Interviewer: What surface of the target does the binder cover?

Designer: Part of a beta sheet and the loops beside it. The strands offer arginines, tyrosines and small nonpolar residues, and the loops add acids and exposed backbone. The target is a PaaI family thioesterase from a Thermoplasmata archaeon, and the binder is a nanobody, a single antibody domain.

Interviewer: Here are the starting sequences, each numbered sequentially from its first residue, not by an antibody scheme.
Target: MTRPPAAPRPVAYRSPRDLARANRLGGFHQTVGFLIDAEQSGEGYCTVAGTVDQRHLNINGVVHGGVYATILDTAMGGAVVTTLGEGETTATTSLYVEFLRGAREDAVLRARGDVLRRGRHLAFAEGNLYDAEGHRLSQAHGTWYIWSAEEPPSSRRGAPTPASRRSGARSSRRS
Starting nanobody: EVQLVESGGGVVQPGGSLRLSCVASRITGKLEMMAWYRQTPGNQRDWLATIFSGGDTAYADSVKGRFTVSRDNAKNTVYLQMNSLRPEDTALYYCRDIEYNYWGQGTLVTVSS

Here is the predicted structure of the unmutated complex.
Amino acid sequence: MTRPPAAPRPVAYRSPRDLARANRLGGFHQTVGFLIDAEQSGEGYCTVAGTVDQRHLNINGVVHGGVYATILDTAMGGAVVTTLGEGETTATTSLYVEFLRGAREDAVLRARGDVLRRGRHLAFAEGNLYDAEGHRLSQAHGTWYIWSAEEPPSSRRGAPTPASRRSGARSSRRS
Amino acid sequence: EVQLVESGGGVVQPGGSLRLSCVASRITGKLEMMAWYRQTPGNQRDWLATIFSGGDTAYADSVKGRFTVSRDNAKNTVYLQMNSLRPEDTALYYCRDIEYNYWGQGTLVTVSS
Repeated sequence: MTRPPAAPRPVAYRSPRDLARANRLGGFHQTVGFLIDAEQSGEGYCTVAGTVDQRHLNINGVVHGGVYATILDTAMGGAVVTTLGEGETTATTSLYVEFLRGAREDAVLRARGDVLRRGRHLAFAEGNLYDAEGHRLSQAHGTWYIWSAEEPPSSRRGAPTPASRRSGARSSRRS
Repeated sequence: EVQLVESGGGVVQPGGSLRLSCVASRITGKLEMMAWYRQTPGNQRDWLATIFSGGDTAYADSVKGRFTVSRDNAKNTVYLQMNSLRPEDTALYYCRDIEYNYWGQGTLVTVSS
């Protein structure tokens, strides 16, 4: 954990437009106000940045841990998005977050998510969140499921869970 | 491994100016968060300024208005322009790649009459 990950290897990266679309279309991203920096993102990695304001504080005036988790989920999930092929989509399936240091109003925060491994249906990613002074505020690891949105519903194998049994669905790239 | 080399330190009178440079080589990433610190003997390194690859900056209160950080991405170089120098600015100045936690060797600035 003391060394940063190696630079991501080139993978199929669709475009910065795919990441910028998440900023525009993600209501929760807009509500929280920590957005993907598409110019500072690329194949296998994604950067999220923003400034703490009143929305992010708990009743004691410190940044709520859920804000850190949101920033890290966005950066790590964005990194996974850069590895998607045509027609593929993804969702977070696990996120483990260490909360190392607090932050105050007006702090400028920056997170980087990196894909550690991309398999056919599962991606592993890590994330790190820093303040402008270089303190690591939080770190995370997690998993993402990947599936093809183009698969017909009749090819879904039934999960025993309620209707819309697509949770945990496997990605099937048409390759 | 990234290698950071600072330069531009020297002796200057109070009120004077210096420009420090930090040249990065053997780069494995984009140098996304580059920062300047300084250290006096017996003390921890103090953060001064950070510049992000997109150009945004942040400054410690002690140097706001006097110091300016900038970067030239084509040269993989980060600069610290120090104006209105004071005797308390005397220190070893370090460049750091925050994300990878790499440090340069430091360059000495001495402000004395």
How does the nanobody sit at the outset?

Designer: In the first binding loop, CDR1, E32 pairs with the target's R112 and M33 rests against R110 and Y130. In CDR2, F52 covers V108 and R110, while S53 hydrogen-bonds to Q40. In CDR3, I98 sits against Y130 and G134. The framework residues Y37 and W47 reach the backbone of the target's 132–133 loop. These structures, and every change in binding discussed here, are a computer model's predictions; none has been measured.

Interviewer: The first step makes two changes in CDR3, E99D and Y100H. Do they raise predicted binding?

Designer: In the start, E99 grazes the target's R112 and Y130, and Y100 grazes R112. The changes don't raise predicted binding; they lower it, and the start remains the incumbent. The model finds no reliable placement for D99 or H100, so the contacts give no explanation. Aspartate keeps the charge of glutamate but is shorter, which may cost it reach.

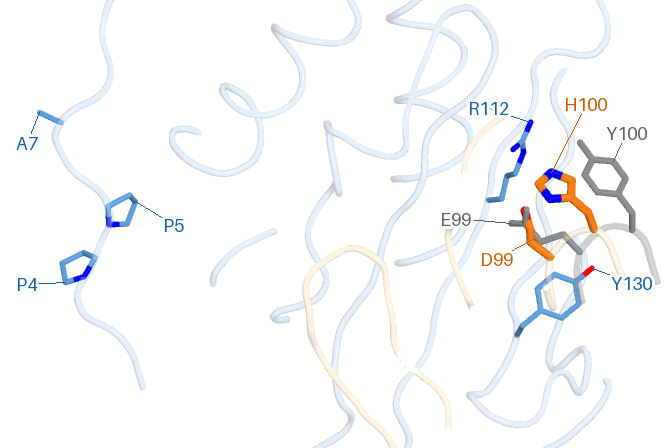
Close-up of E99D and Y100H, with the old side chains in gray, the new ones in orange and target residues including R112 and Y130 in blue. Only one of the repeated predictions is pictured each time, with dashes for its possible hydrogen bonds; a bond that most other predictions lack is treated as absent in the text.

Interviewer: Next come K30Y in CDR1 and Y100R in CDR3. Is this variant predicted to be a stronger or weaker binder than the incumbent?

Designer: K30 only skims the target's Y45, and Y100 only skims R112. Neither: the prediction puts it about on par, and the changes aren't carried forward. Y30 gains contact with Q40 and Y45, plus a hydrogen bond to Q40's backbone, but R100 finds no lasting partner. E32 also swaps its salt bridge from R112 to R110. Perhaps the gain at 30 is offset by placing a positive residue at 100, near the target's arginines.

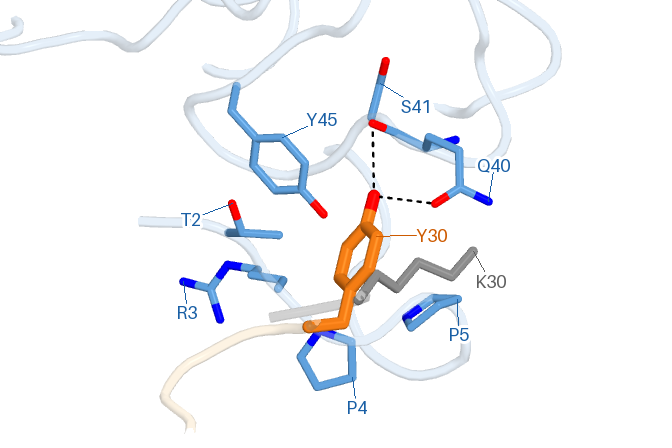
Close-up of K30Y beside the target's Q40 and Y45.

Interviewer: The next step is a single change, E99L. What is its expected outcome relative to the incumbent?

Designer: E99 has the same light touch on R112 and Y130 as before. The variant is likely improved, so L99 is carried forward. L99 now rests against Y130, M33 also reaches A132, and R96 bonds to the backbone of G134. A plausible reason is that a nonpolar side chain suits the tyrosine's ring better than a charged one does.

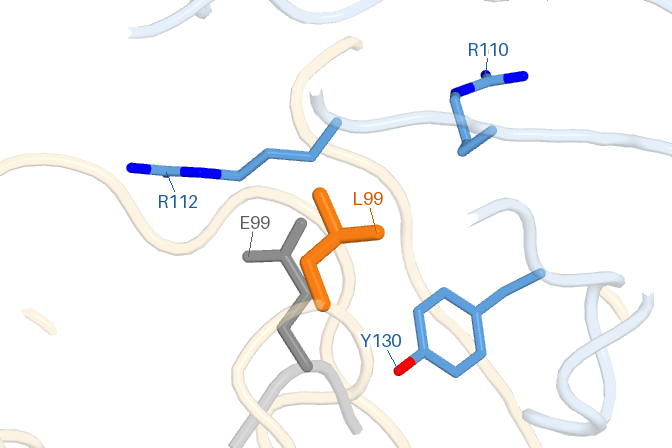
Close-up of E99L near the target's R110, R112 and Y130.

Interviewer: Now M33I in CDR1. Does it raise predicted binding?

Designer: M33 lies against the target's R110 and A132. The change doesn't raise predicted binding; it lowers it by a wide margin, and M33 stays. I33 has no dependable modelled position. Both residues are nonpolar, so polarity can't account for the drop. The different shape of isoleucine, branched and less flexible, may matter, but the contacts don't show it.

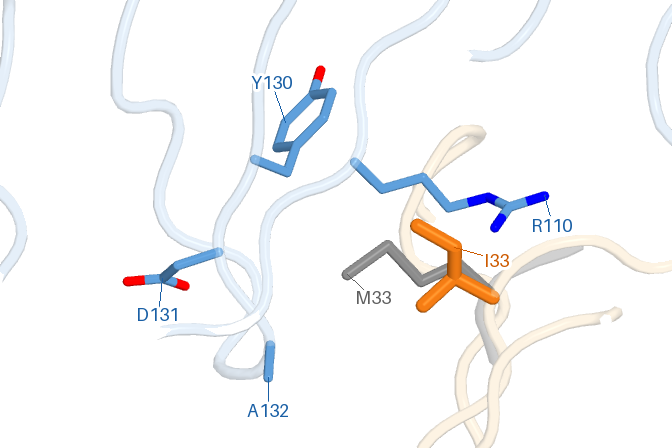
Close-up of M33I near the target's R110, Y130 and A132.

Interviewer: The following step pairs F52E in CDR2 with I98L in CDR3. Is the variant predicted to be stronger or weaker than the incumbent?

Designer: F52 covers V108, R110 and A132; I98 sits against Y130 and G134. Weaker, by a large predicted margin, so both changes are dropped. Neither new side chain can be placed with confidence, and the pair can't be separated. One likely factor is that glutamate puts a charge where an aromatic ring met nonpolar V108 and A132.

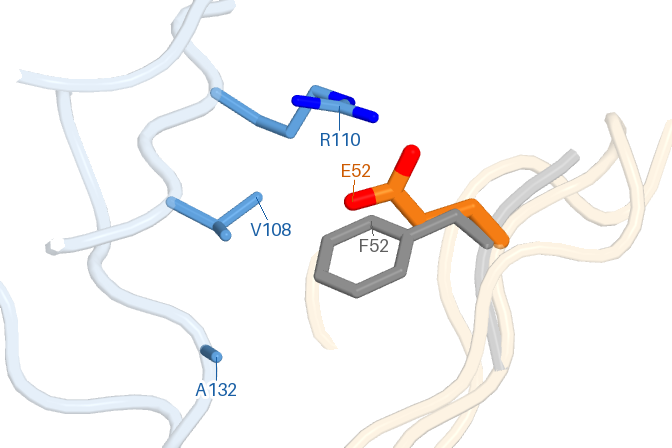
Close-up of F52E, laid onto the earlier design's pose, near the target's V108, R110 and A132.

Interviewer: F52L comes next, together with Y100N. What is the expected outcome relative to the incumbent?

Designer: F52 has the contacts just described, and Y100 now hydrogen-bonds to R112 as well as resting against it. The variant is likely impaired, and severely; the incumbent stands. Neither L52 nor N100 settles into a trustworthy position. Both changes remove an aromatic ring, which may be part of the cost, though the shares of each are unknown.

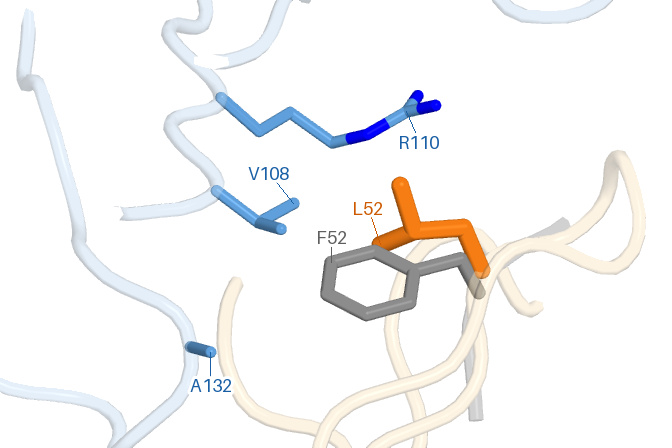
Close-up of F52L near the target's V108, R110 and A132.

Interviewer: F52L returns, this time with S53N beside it in CDR2. Does the pair raise predicted binding?

Designer: F52 still covers V108, R110 and A132, while S53 touches Q40. The pair doesn't raise predicted binding; it lowers it sharply, and neither change is kept. Again the model can't place the new residues reliably. Leucine is nonpolar but smaller than phenylalanine and has no ring, so it may fill this spot poorly. The asparagine could also contribute.

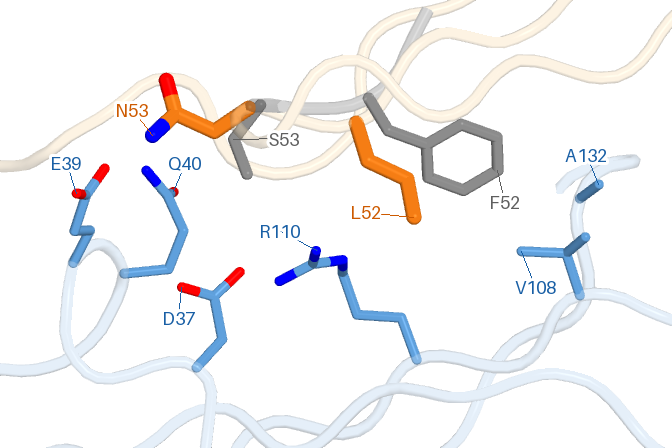
Close-up of F52L and S53N near target residues including Q40, V108 and R110.

Interviewer: Now E32D in CDR1 and N101D in CDR3. Is the variant predicted to be a stronger or weaker binder than the incumbent?

Designer: E32 touches Q40 and forms a salt bridge with R112; N101 has no steady partner. Stronger, by the model's reckoning, so D32 and D101 both go forward. D32 pairs with R110 instead of R112 and keeps its contact with Q40, though it sits near the like-charged D37. D101 merely grazes Y130, and L99 shifts from Y130 to R110. The shorter acid may suit R110 better, but the two changes came together, so neither can claim the gain.

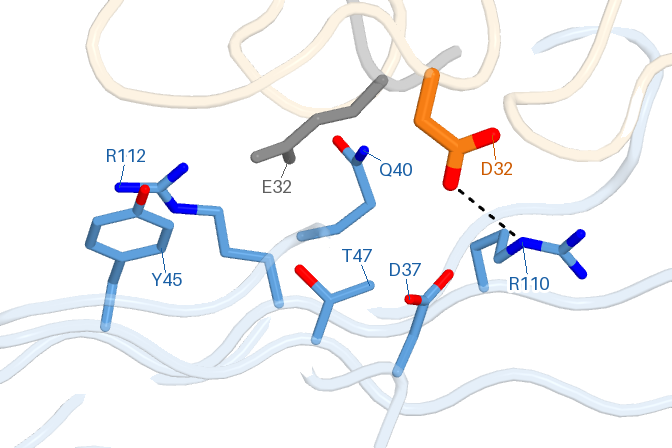
Close-up of E32D near the target's D37, Q40, R110 and R112.

Interviewer: S53D in CDR2 and R96Y in CDR3 are next. What is the expected outcome relative to the incumbent?

Designer: S53 lightly touches D37 and Q40. R96 rests against G134 and hydrogen-bonds to its backbone. The variant is likely impaired by a large margin, so S53 and R96 remain. Neither replacement has a clear modelled position. An acid at 53 would sit near the target's D37, and like charges repel, which is one possible reason among others.

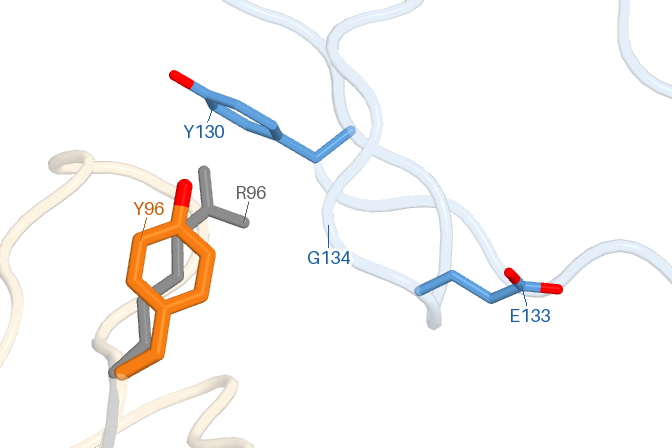
Close-up of R96Y, laid onto the earlier design's pose, near the target's Y130, E133 and G134.

Interviewer: This step brings L31E in CDR1 and F52E in CDR2. Do they raise predicted binding?

Designer: L31 barely meets Q40, whereas F52 still covers V108, R110 and A132. They don't raise predicted binding; they lower it heavily, and the incumbent is unchanged. Neither glutamate is placed with confidence. As in the earlier pairing, a charge in place of the ring at 52 is a likely problem, but L31E may add to it.

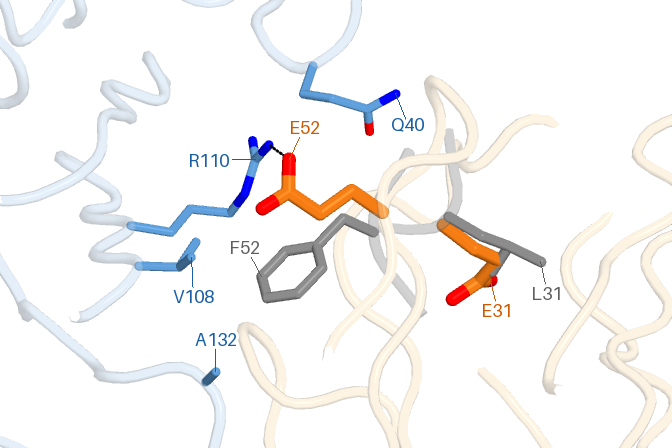
Close-up of L31E and F52E near the target's Q40, V108, R110 and A132.

Interviewer: Next is I98G, alone. Is it predicted to be stronger or weaker than the incumbent?

Designer: I98 rests against Y130 and G134. Weaker, and the predicted loss is large, so I98 stays. No firm pose emerges for G98. Since this is the only change, the loss belongs to position 98. Glycine has no side chain to offer Y130, which probably explains much of it.

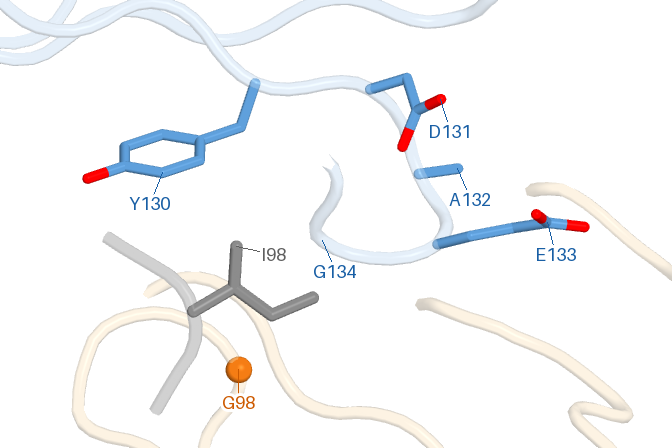
Close-up of I98G near the target's Y130 and G134.

Interviewer: S53Y and L99G come together here. What is the expected outcome relative to the incumbent?

Designer: S53 has its light touch on D37 and Q40, and L99 sits against R110. The variant is likely much impaired, and neither change is adopted. Y53 makes fuller contact with Q40, while G99 offers only a hydrogen bond from its own backbone to Y130. Losing the nonpolar side chain at 99 may outweigh the added contact at 53, though the pair can't be untangled.

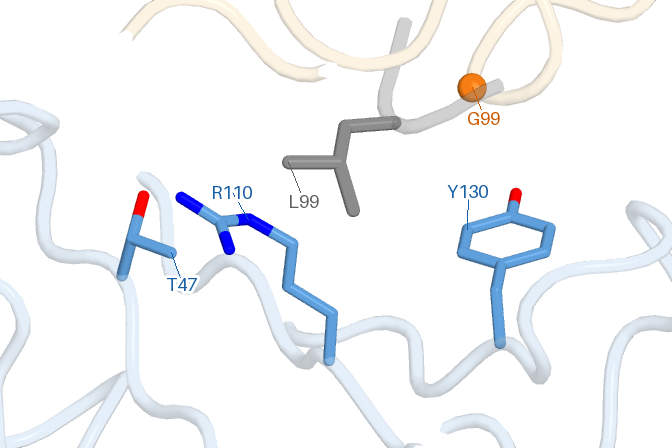
Close-up of L99G near the target's T47, R110 and Y130.

Interviewer: Now M33D in CDR1 with I98Q in CDR3. Does this raise predicted binding?

Designer: M33 lies against R110 and A132, I98 against Y130 and G134. It doesn't; predicted binding falls steeply, and both originals are retained. The model gives neither new residue a dependable position. Both changes put a polar or charged side chain where a nonpolar one was in contact, a likely cause that can't be divided between them.

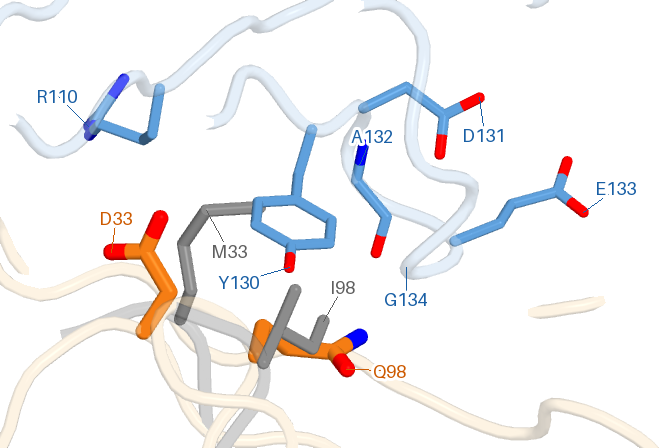
Close-up of M33D and I98Q, laid onto the earlier design's pose, near target residues including R110, Y130 and G134.

Interviewer: D32H joins a second trial of R96Y. Is the variant predicted to be a stronger or weaker binder than the incumbent?

Designer: D32 pairs with R110, touches Q40 and sits near D37. R96 holds the backbone of G134. Weaker, by a large predicted margin, so neither change is kept. Both new side chains lack a reliable placement. Histidine lacks aspartate's negative charge, so the pairing with R110 would be lost; R96Y may matter too.

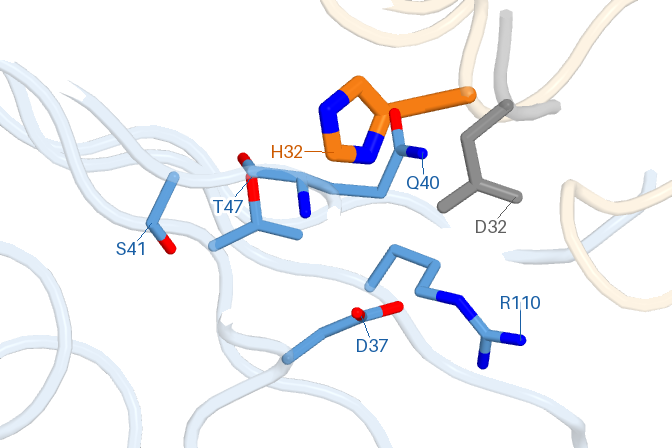
Close-up of D32H, laid onto the earlier design's pose, near the target's D37, Q40 and R110.

Interviewer: The next two changes are neighbors in CDR3, I98T and L99Y. What is the expected outcome relative to the incumbent?

Designer: I98 rests against Y130 and G134, and L99 against R110. The variant is likely impaired, again severely, and the incumbent holds. T98 keeps G134 but loses Y130, which Y99 now touches instead. K30 gains a hydrogen bond to E39's backbone, while R96 loses its bond to G134 and Y100 its bond to R112. The smaller, more polar threonine may fit less well against Y130, but L99Y shares the uncertainty.

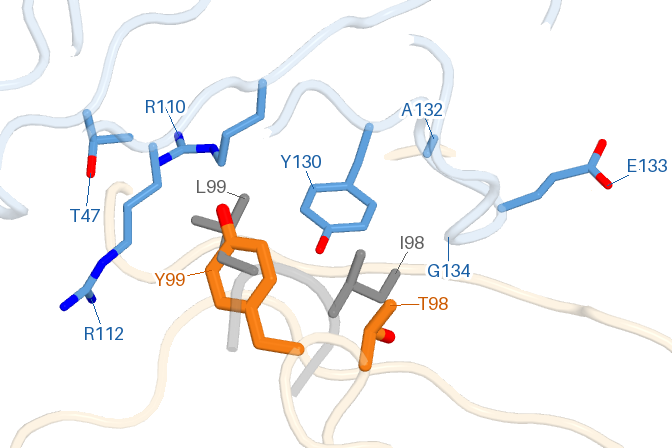
Close-up of I98T and L99Y near the target's R110, R112, Y130 and G134.

Interviewer: G29R in CDR1 now comes with L99F in CDR3. Do they raise predicted binding?

Designer: G29 just grazes Y45, and L99 sits against R110. They do, and by a large predicted margin, so R29 and F99 are carried forward. R29 rests against Y45 and forms a salt bridge with D114. F99 reaches across T47, R110, A111, R112 and Y130. K30 also gains hydrogen bonds to E39, Y45 and R112, while D32 lets go of Q40. Opposite charges at 29 and a broad nonpolar ring at 99 are both plausible contributors; their shares are unknown.

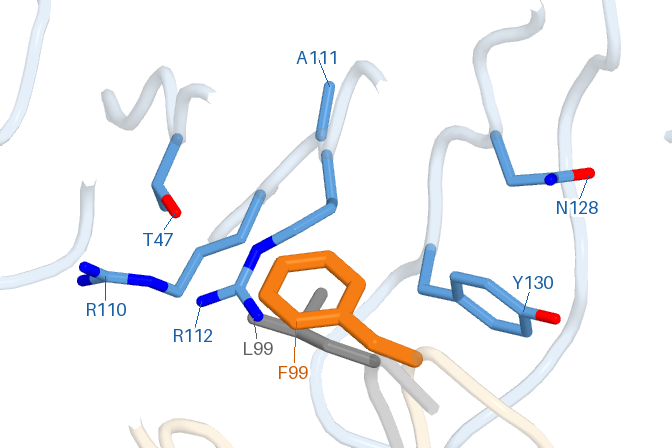
Close-up of L99F among the target's T47, R110, A111, R112 and Y130.

Interviewer: The next step is D32W, on its own. Is it predicted to be stronger or weaker than the incumbent?

Designer: D32 lies against R110 and pairs with it. Weaker, so D32 stays. W32 spreads over T47, R110, A111, R112 and Y130, and D56 picks up a salt bridge with R110. Yet K30 loses its bonds to Y45 and R112, F99 loses T47, and R29 ends up near the like-charged R112. The wide new contact may not repay the lost acid and the disturbance around it.

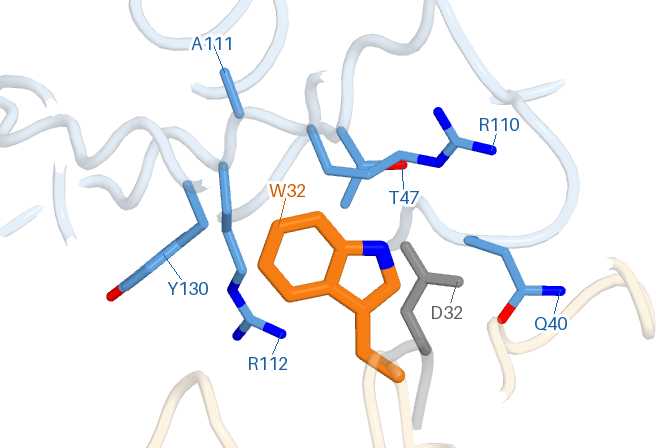
Close-up of D32W among the target's T47, R110, R112 and Y130.

Interviewer: Now R29K in CDR1 and I98F in CDR3. What is the expected outcome relative to the incumbent?

Designer: R29 touches Y45 and pairs with D114; I98 rests against Y130 and G134. The variant is likely impaired, and neither change is kept. K29 keeps both of those contacts but also sits near R112, whose like charge may count against it. F98 actually gains contact with A132 and E133, and D101 pairs with R136, so the local contacts don't fully explain the result. Y100 does lose its bond to R112.

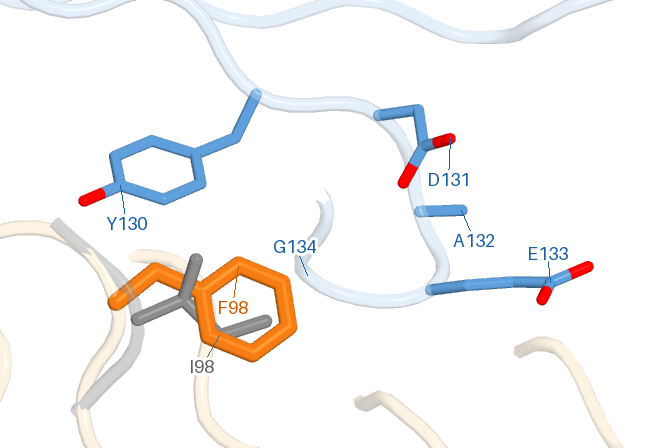
Close-up of I98F near the target's Y130, A132, E133 and G134.

Interviewer: Which design stands as the overall best?

Designer: The one carrying G29R, E32D, E99F and N101D. It is predicted to bind far more strongly than the start, with a confidently modelled interface.
Best design: EVQLVESGGGVVQPGGSLRLSCVASRITRKLDMMAWYRQTPGNQRDWLATIFSGGDTAYADSVKGRFTVSRDNAKNTVYLQMNSLRPEDTALYYCRDIFYDYWGQGTLVTVSS

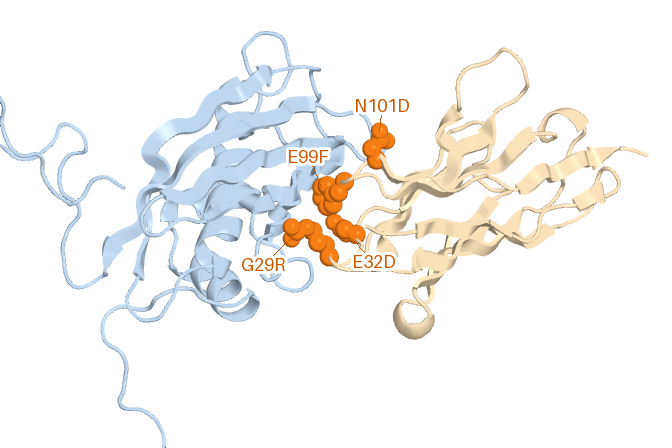
The whole final complex, with the target in pale blue, the binder in pale orange and the side chains that differ from the start as orange spheres.

Interviewer: What, then, does this target want from a binder?

Designer: The predictions favor a nonpolar core ringed by well-placed charges. Position 98 is the clearest case: isoleucine against Y130 and G134 is favored, and glycine alone is costly. Leucine, glutamine, threonine and phenylalanine also fare worse there, though always alongside another change. At 33, methionine is favored; isoleucine alone is costly, so being nonpolar isn't enough.

At 52, the predictions favor keeping phenylalanine over V108, R110 and A132. Glutamate and leucine both do badly, but never alone. At 99, leucine alone improves on glutamate, and phenylalanine belongs to the best design, although it arrived with G29R. Glycine and tyrosine there come with losses, each in a pair.

Interviewer: And the charges?

Designer: An acid at 32 suits the target's arginines. Aspartate is in the best design, though it came with N101D, and tryptophan alone is worse. At 29, arginine can pair with D114; lysine can too, but its one trial, with I98F, is worse. At 96, arginine holding G134's backbone looks worth keeping, since both pairs with tyrosine there lose heavily.

S53 and Y100 are also best left alone on this evidence, although their replacements were tested only in pairs. Y37, W47 and T50 contact the 132–133 loop but are never varied, so their worth is untested. Above all, the predictions advise against putting charge into the nonpolar core, or trading a well-placed acid for sheer contact area.